The target was a Bacillota protein containing a CarD-like/TRCF RNAP-interacting domain, and the binder was a helical miniprotein of 85 residues. All structures and binding effects described here were computed, not measured.

Target sequence: MNKPSKSKEEKKDAPQFPTYKGKPLVRCGDVIYYGSMRDKYVIKLEIKSKKRVLDMDVADKVTIQLMYTDPDIRSRKQIVKSSIKDGLYLAMDIADAWLERALAE

Starting binder: SLSALEELIMELRKFIKEVDPFFLFMEDMLAEILIVINENKDSGKEEIKKAIERVVKEYSRKGGYSEEKAKELAEKVIEVVEKYQ

Co-folded model of the target and the binder:
Amino acid sequence: MNKPSKSKEEKKDAPQFPTYKGKPLVRCGDVIYYGSMRDKYVIKLEIKSKKRVLDMDVADKVTIQLMYTDPDIRSRKQIVKSSIKDGLYLAMDIADAWLERALAE
Amino acid sequence: SLSALEELIMELRKFIKEVDPFFLFMEDMLAEILIVINENKDSGKEEIKKAIERVVKEYSRKGGYSEEKAKELAEKVIEVVEKYQ
Repeated sequence: MNKPSKSKEEKKDAPQFPTYKGKPLVRCGDVIYYGSMRDKYVIKLEIKSKKRVLDMDVADKVTIQLMYTDPDIRSRKQIVKSSIKDGLYLAMDIADAWLERALAE
Repeated sequence: SLSALEELIMELRKFIKEVDPFFLFMEDMLAEILIVINENKDSGKEEIKKAIERVVKEYSRKGGYSEEKAKELAEKVIEVVEKYQ
């Protein structure tokens, strides 16, 4: 006769916090924040346009912004550097490289 | 046809969301799968399967999946695609 399973193993675990390459990643619509607000820098990506590929709409122009996380910095001065790339695949490679470099400094 | 492609994409999206609702490259991967199918429509089934496997493994690894999970996802995607051949 089977015994009741323990609550932790029987209950579905809470969804894992979304990460990308070991850092937090949060997407809200066409805006993506990559990195931890506890660090000095974070990446903001925004899908500015989409293109039609057969039956799909996929990201086309994606802006990448490396930003300070310090809330005392005025919003328009928080952007350290900015670029625009074609597609989310390339944009994420650039974003990761920028964030890794910035955090290593 | 467009209807068949739409149904395939809907089923693939539903399946991948069941595996990982936060998969970052969902639309990119699905679009590439469609491109591969369309560009290889005159190829044999094995060539199409190999092409799909390469696409799914690439995006899975980029999204942070282990080799084992990337292989598992690729096999499942191929199973779904085969239903629409």

The site spanned the target's loop at P18–K21, strand residues including L25 and R27, the V53–A59 stretch, and a helix bearing L88, Y89 and M92. The binder's first two helices lay against the V53–A59 stretch, the loop between them reached Y20 and the target helix, and its third helix met Y89.

Trial 1 combined R13A, F25Y, D28E and L34I. Binder R13 and D28 had only grazed the target, whereas F25 lay against target Y20, L88, Y89 and M92, and L34 against target L54 and M56. The set was a predicted downgrade to binding. No reliable pose emerged, and no single replacement could be blamed.

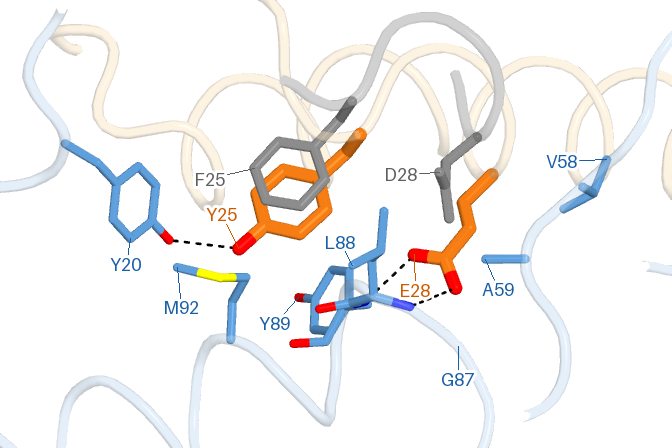
F25Y and D28E near target Y20, V58, L88, Y89 and M92, with old side chains gray, new ones orange and target residues blue. The close-ups each come from a single predicted structure, whose polar contacts are dashed; some don't hold up in repeat predictions, and the text doesn't count them.

Trial 2 made E6D, at an acid close to target D55, and I35L, at a residue resting on target V53. The pair rendered the binder stickier in the prediction and became the current lead. Binder L35 reached target L54 as well as V53, and binder N38 also met L54. Since D6 kept the like-charge pairing, the extra packing was the likelier explanation.

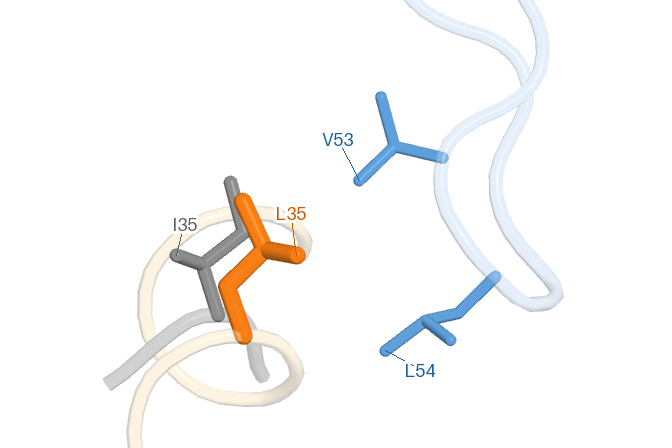
I35L beside target V53 and L54.

Trial 3 paired D28E with K62P. Binder D28 had brushed target V58, A59, L88 and Y89, while K62 packed on target Y89, hydrogen-bonded to its backbone and formed a salt bridge with target D93. Together, these were a predicted setback. Binder E28 touched target L88 and P62 touched target Y20 and Y89, but the lysine's polar bonds vanished and binder A31 left target M56. The new packing may not have covered those losses.

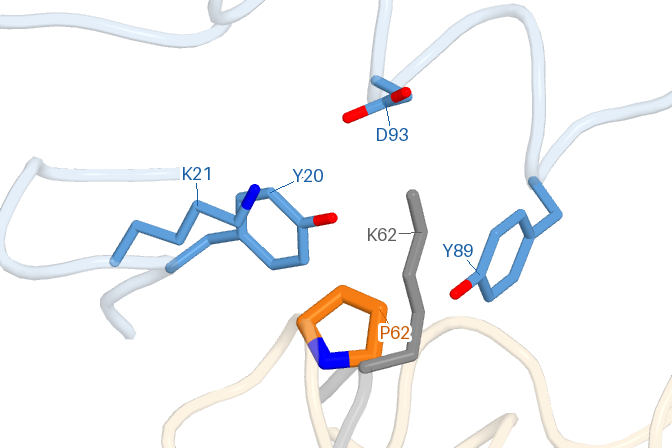
K62P with target Y20, K21, Y89 and D93.

Trial 4 introduced D6Q, at the acid facing target D55, and E58K, at a residue by then only skimming target Y89. The binder was predicted to bind more potently, and both were kept. Binder Q6 packed on target D55 and hydrogen-bonded to it, while K58 settled against target Y89. Trading repulsion for a neutral hydrogen-bond donor plausibly helped, though the lysine may have too.

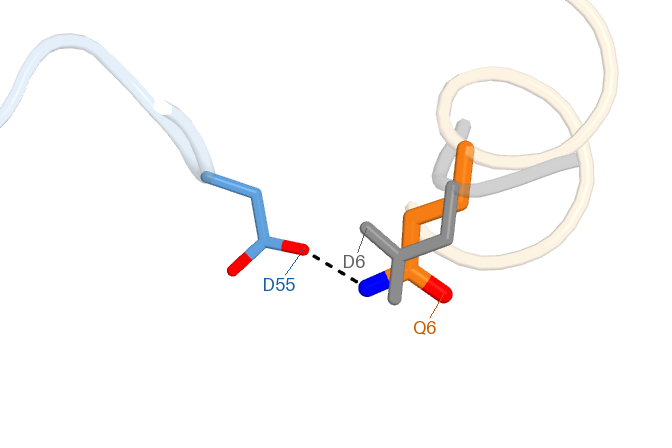
D6Q beside target D55.

Trial 5 tried L24F and Y59I. Binder L24 had nestled among target Y20, L25, L88 and M92, and Y59 had leaned on target Y89. Predicted engagement was severely impaired, with no dependable pose. A phenyl ring may have crowded the leucine's pocket, or isoleucine may have been a poor substitute for tyrosine's flat face.

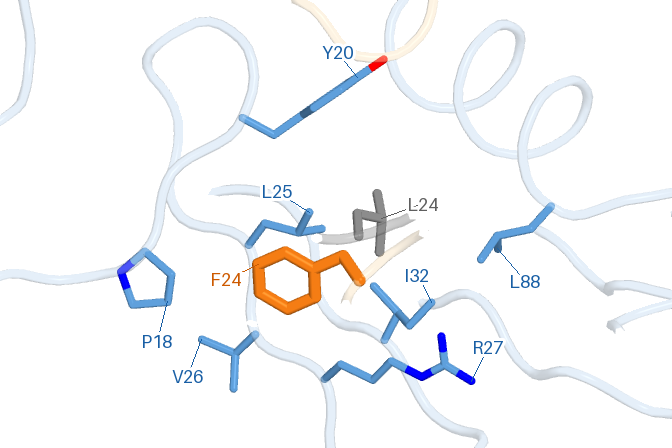
L24F among target Y20, L25, R27, I32 and L88.

Trial 6 made L24I in the same pocket and L30R at a residue lying on target M56. This was a large predicted downgrade, again without a credible pose. Isoleucine branches closer to the backbone than leucine, and arginine brings charge to a greasy contact, so either could have spoiled the fit.

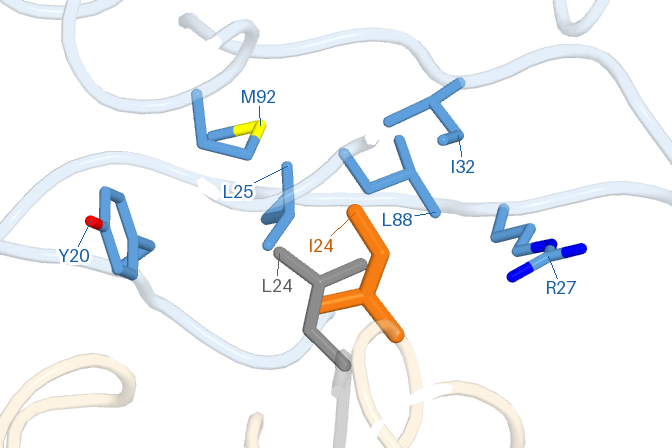
L24I among target Y20, L25, R27, I32, L88 and M92.

Trial 7 combined E27R and D28E. Binder E27 had rested on target M56, and D28 had grazed target V58 and L88. The modelled binder became less sticky. Its E28 packed on target L88, but its new arginine sat near the target's own R27, suggesting repulsion. Binder I9 also took over from Q6 in packing on target D55.

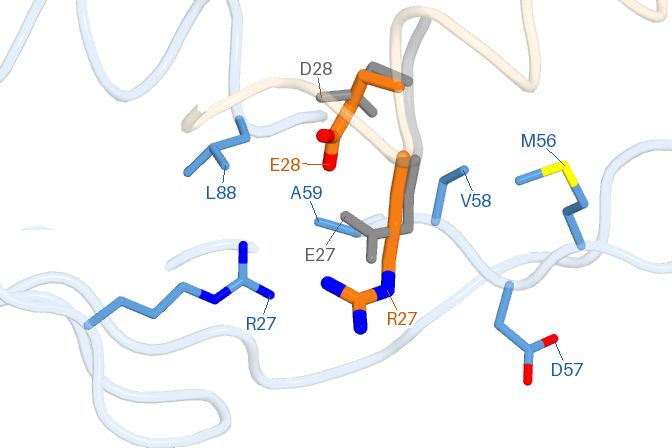
E27R and D28E near target R27, M56, V58 and L88.

Trial 8 applied K62P alone, replacing the lysine that held target Y89 and D93. Introduced into the current lead, it was a predicted improvement and was retained. Binder P62 packed on target Y20 and formed a backbone-to-backbone hydrogen bond with target K21, although binder N38 left target L54. This new hold on the loop apparently outweighed the salt bridge. Trial 3 had lacked that backbone bond, but it also carried D28E and started from an earlier lead.

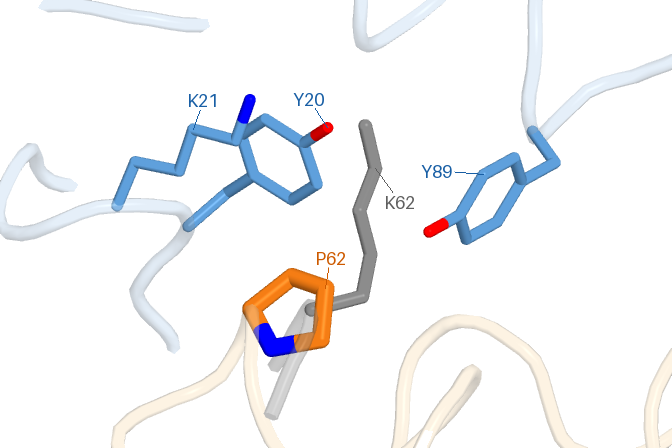
K62P near target Y20, K21 and Y89, with the old binder laid onto the new pose.

Trial 9 made F22I, L24Y, Y59H and P62N. Binder F22 had touched target Q16 and P18, L24 had filled its pocket, Y59 had met target Y89, and P62 had held target Y20 and K21. Predicted binding became far less potent. The binder adopted a different pose, where N62 grazed target S75 and the other three found no lasting contact. Disturbing several nonpolar anchors at once probably dislodged it.

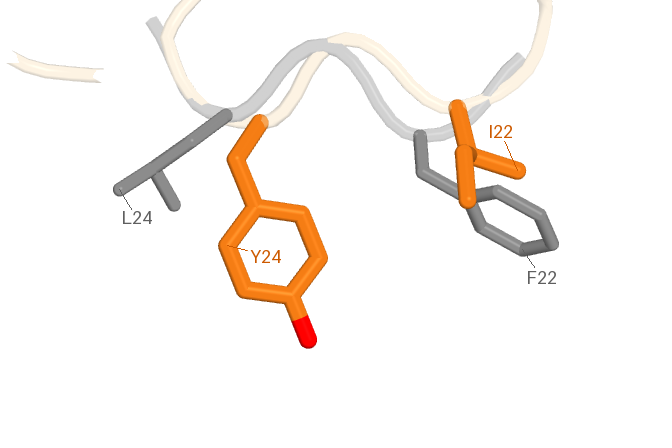
L24Y and F22I, with the old binder laid onto the new pose and no target residue close enough to be drawn.

Trial 10 brought in F22Y, D28E, L30I and N38K. Binder F22 had lain on target Q16 and P18 and L30 on target M56, while D28 had skimmed target V58 and L88, and N38 target L54. Predicted engagement was enhanced, and all four were carried forward. Binder E28 hydrogen-bonded to the backbone of target A59 and packed on L88. Binder Y22 kept target P18, I30 kept target M56, and K38 stayed marginal. Elsewhere, binder L5 met target D55, and K58 made a backbone hydrogen bond to target Y89. Glutamate's longer reach may have helped, but it was never tested alone, and earlier sets containing it had fared worse.

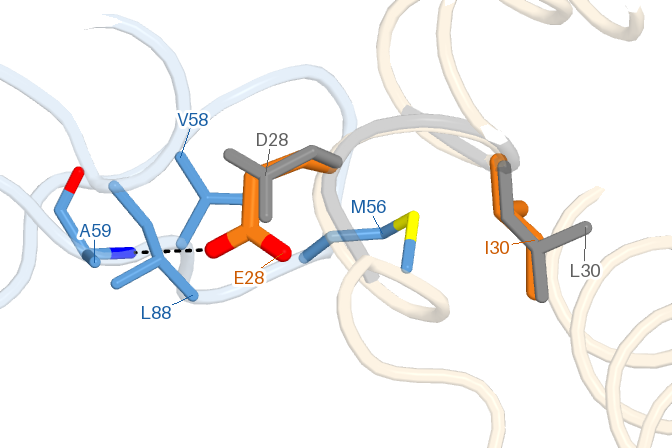
D28E and L30I with target M56, V58, A59 and L88.

Trial 11 paired L5F and E27K, at residues packed on target D55 and M56, respectively. The result was a predicted downgrade. Binder F5 lay on target L54 instead, and K27 kept target M56 but approached target K50, a possible repulsion. Binder A31 replaced L34 on target M56, and E28 lost its bond to target A59.

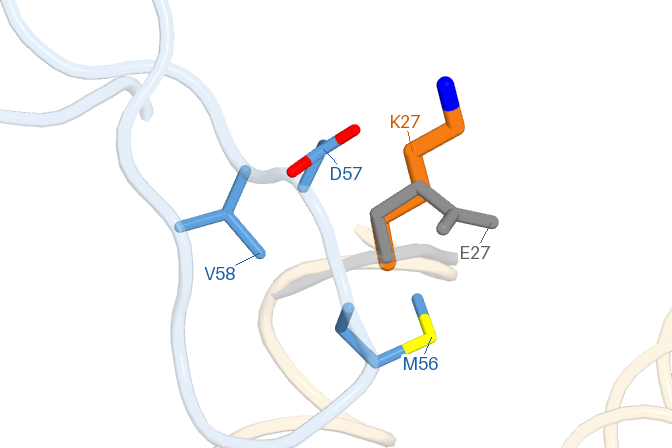
E27K near target M56, D57 and V58.

Trial 12 made I30F and L34P. Both binder positions had covered target M56, with L34 also on target L54. The pair rendered the binder far less sticky in the prediction, leaving no trustworthy pose. Proline probably disrupted the second helix, though the bulkier phenylalanine could also have interfered.

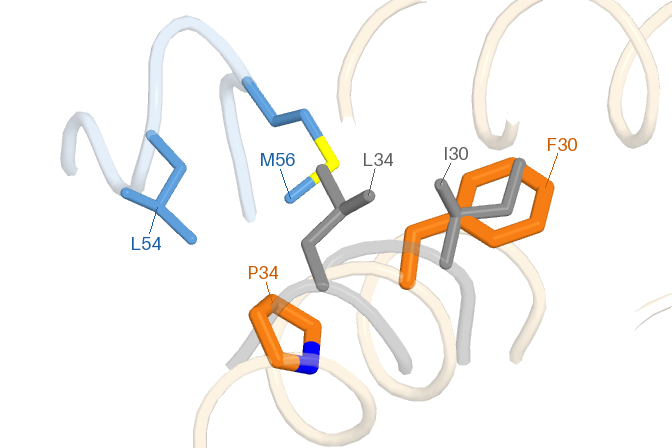
L34P and I30F near target L54 and M56.

Trial 13 tried L5Y and Y59F, at residues touching target D55 and Y89, respectively. They were a predicted setback. Binder Y5 spanned target L54 and D55, F59 stayed on target Y89, and binder A31 and P62 gained target M56 and Y89, respectively. These contacts did not explain the decline.

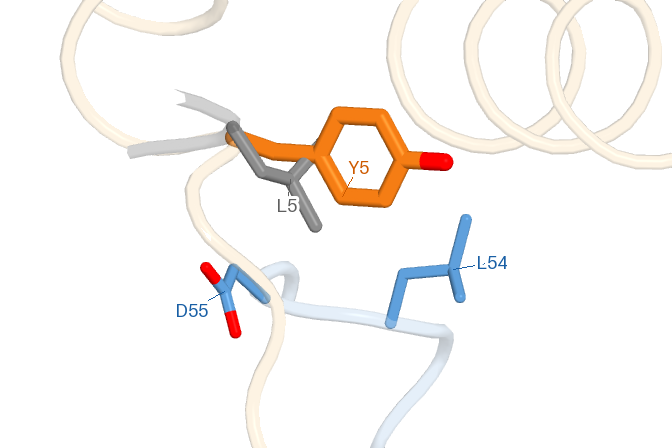
L5Y beside target L54 and D55.

Trial 14 combined F25Y and E27D. Binder F25 had sat among target Y20, L88, Y89 and M92, and E27 on target M56. Predicted binding became less potent. Both positions kept their packing, and Y25 added a hydrogen bond to target Y20. However, binder A31 replaced L34 on target M56 and K58 lost its backbone bond to target Y89, hinting at a costly shift in seating.

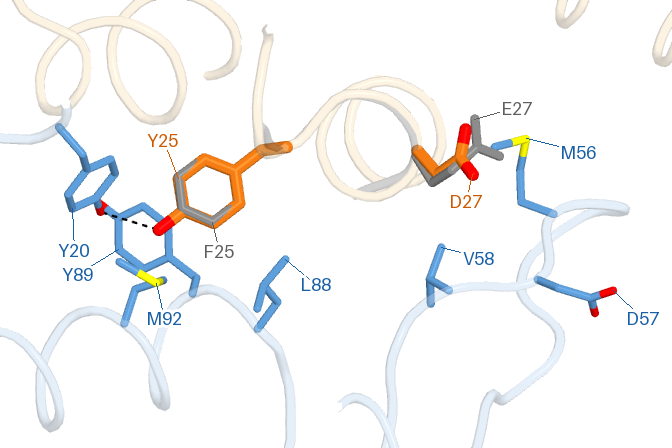
F25Y and E27D with target Y20, M56, L88, Y89 and M92.

Trial 15 made L34T, at the leucine spanning target L54 and M56, and Y59L, at the tyrosine on target Y89. Modelled engagement was greatly impaired. Binder L59 still reached target Y89, but T34 only brushed its two partners. Binder L5 and I9 left target D55 and E27 left target M56, despite new packing by binder E28 and A31. Threonine was probably too short and polar for this patch.

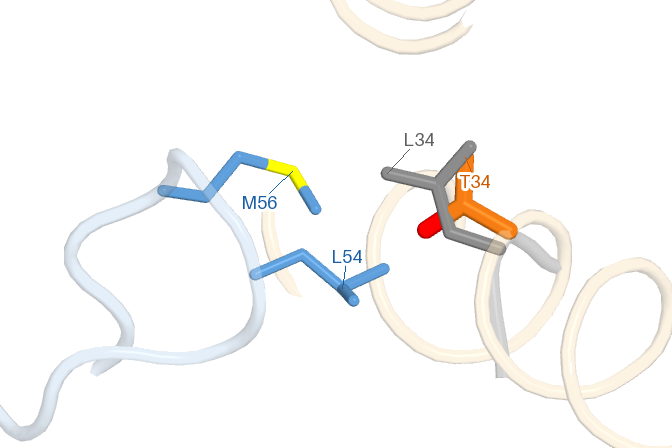
L34T beside target L54 and M56.

Trial 16 paired L34V at that leucine with K58P, at the lysine that packed on and hydrogen-bonded to target Y89. This was a major predicted downgrade, and no convincing pose was found. Valine may have lacked reach, and proline may have distorted the third helix.

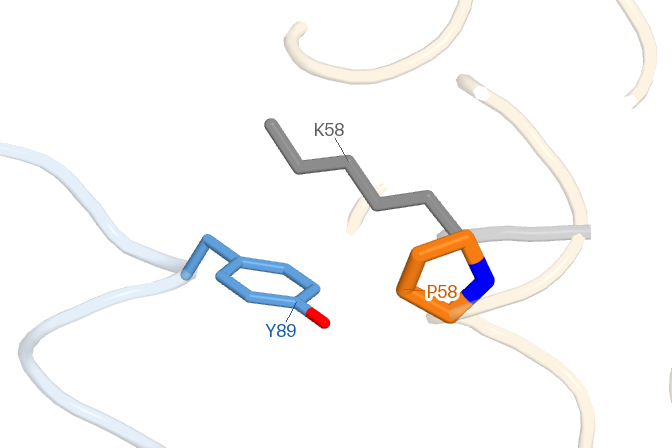
K58P near target Y89, with the variant laid onto the earlier design's pose.

Trial 17 applied E27N alone, at the glutamate resting on target M56. The binder was predicted to be less sticky. Its N27 kept target M56 and hydrogen-bonded to the backbone of target D57, but binder A31 again replaced L34 on M56. Alongside the arginine, lysine and aspartate variants, this suggested that both glutamate's charge and its length mattered.

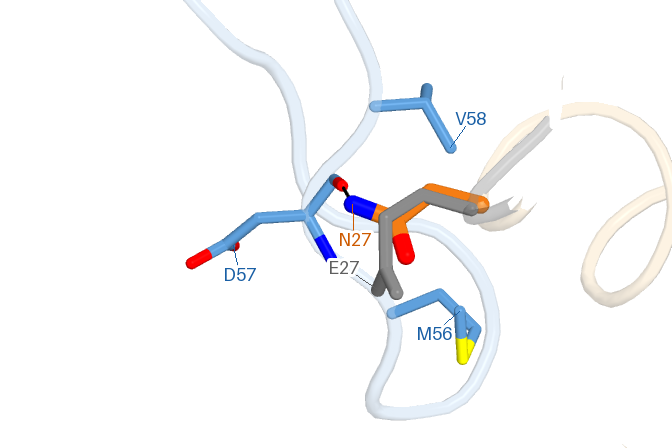
E27N near target M56, D57 and V58.

The best design came from trial 10, with a confidently modelled interface and far better predicted binding than the start. It carried E6Q, F22Y, D28E, L30I, I35L, N38K, E58K and K62P.

Final binder: SLSALQELIMELRKFIKEVDPYFLFMEEMIAEILLVIKENKDSGKEEIKKAIERVVKKYSRPGGYSEEKAKELAEKVIEVVEKYQ

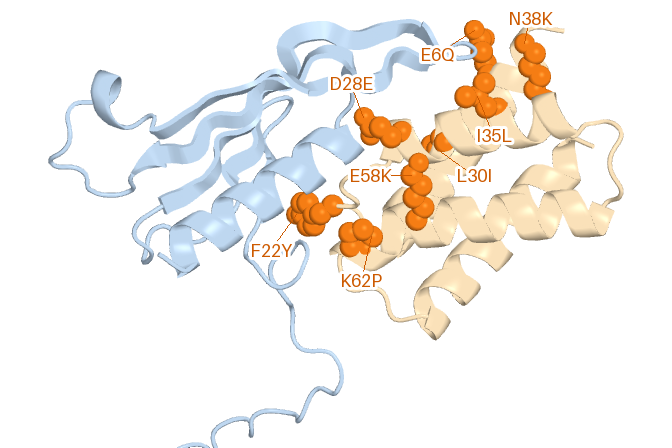
The final complex, with the target pale blue, the binder pale orange and side chains that differ from the start as orange spheres.

The predictions favored two hydrophobic anchors. Binder L24 and F25 occupied the patch around target Y20, L88 and M92, while aliphatic side chains at binder 9, 30, 31, 34 and 35 covered target V53, L54 and M56. Every variant replacing L24 or L34 fared worse, although each carried other replacements too.

Around these anchors, the favored binder had leucine at 5 and neutral glutamine at 6 near target D55, an aromatic ring at 22 on target P18, and glutamates at 27 and 28 by target M56 and A59. Its K58 and Y59 lay against target Y89, and P62 met target Y20 and K21. The predictions argued against positive or shortened side chains at binder 27, smaller residues at 34, proline at 34 or 58, and new hydrogen bonds gained at the expense of existing packing.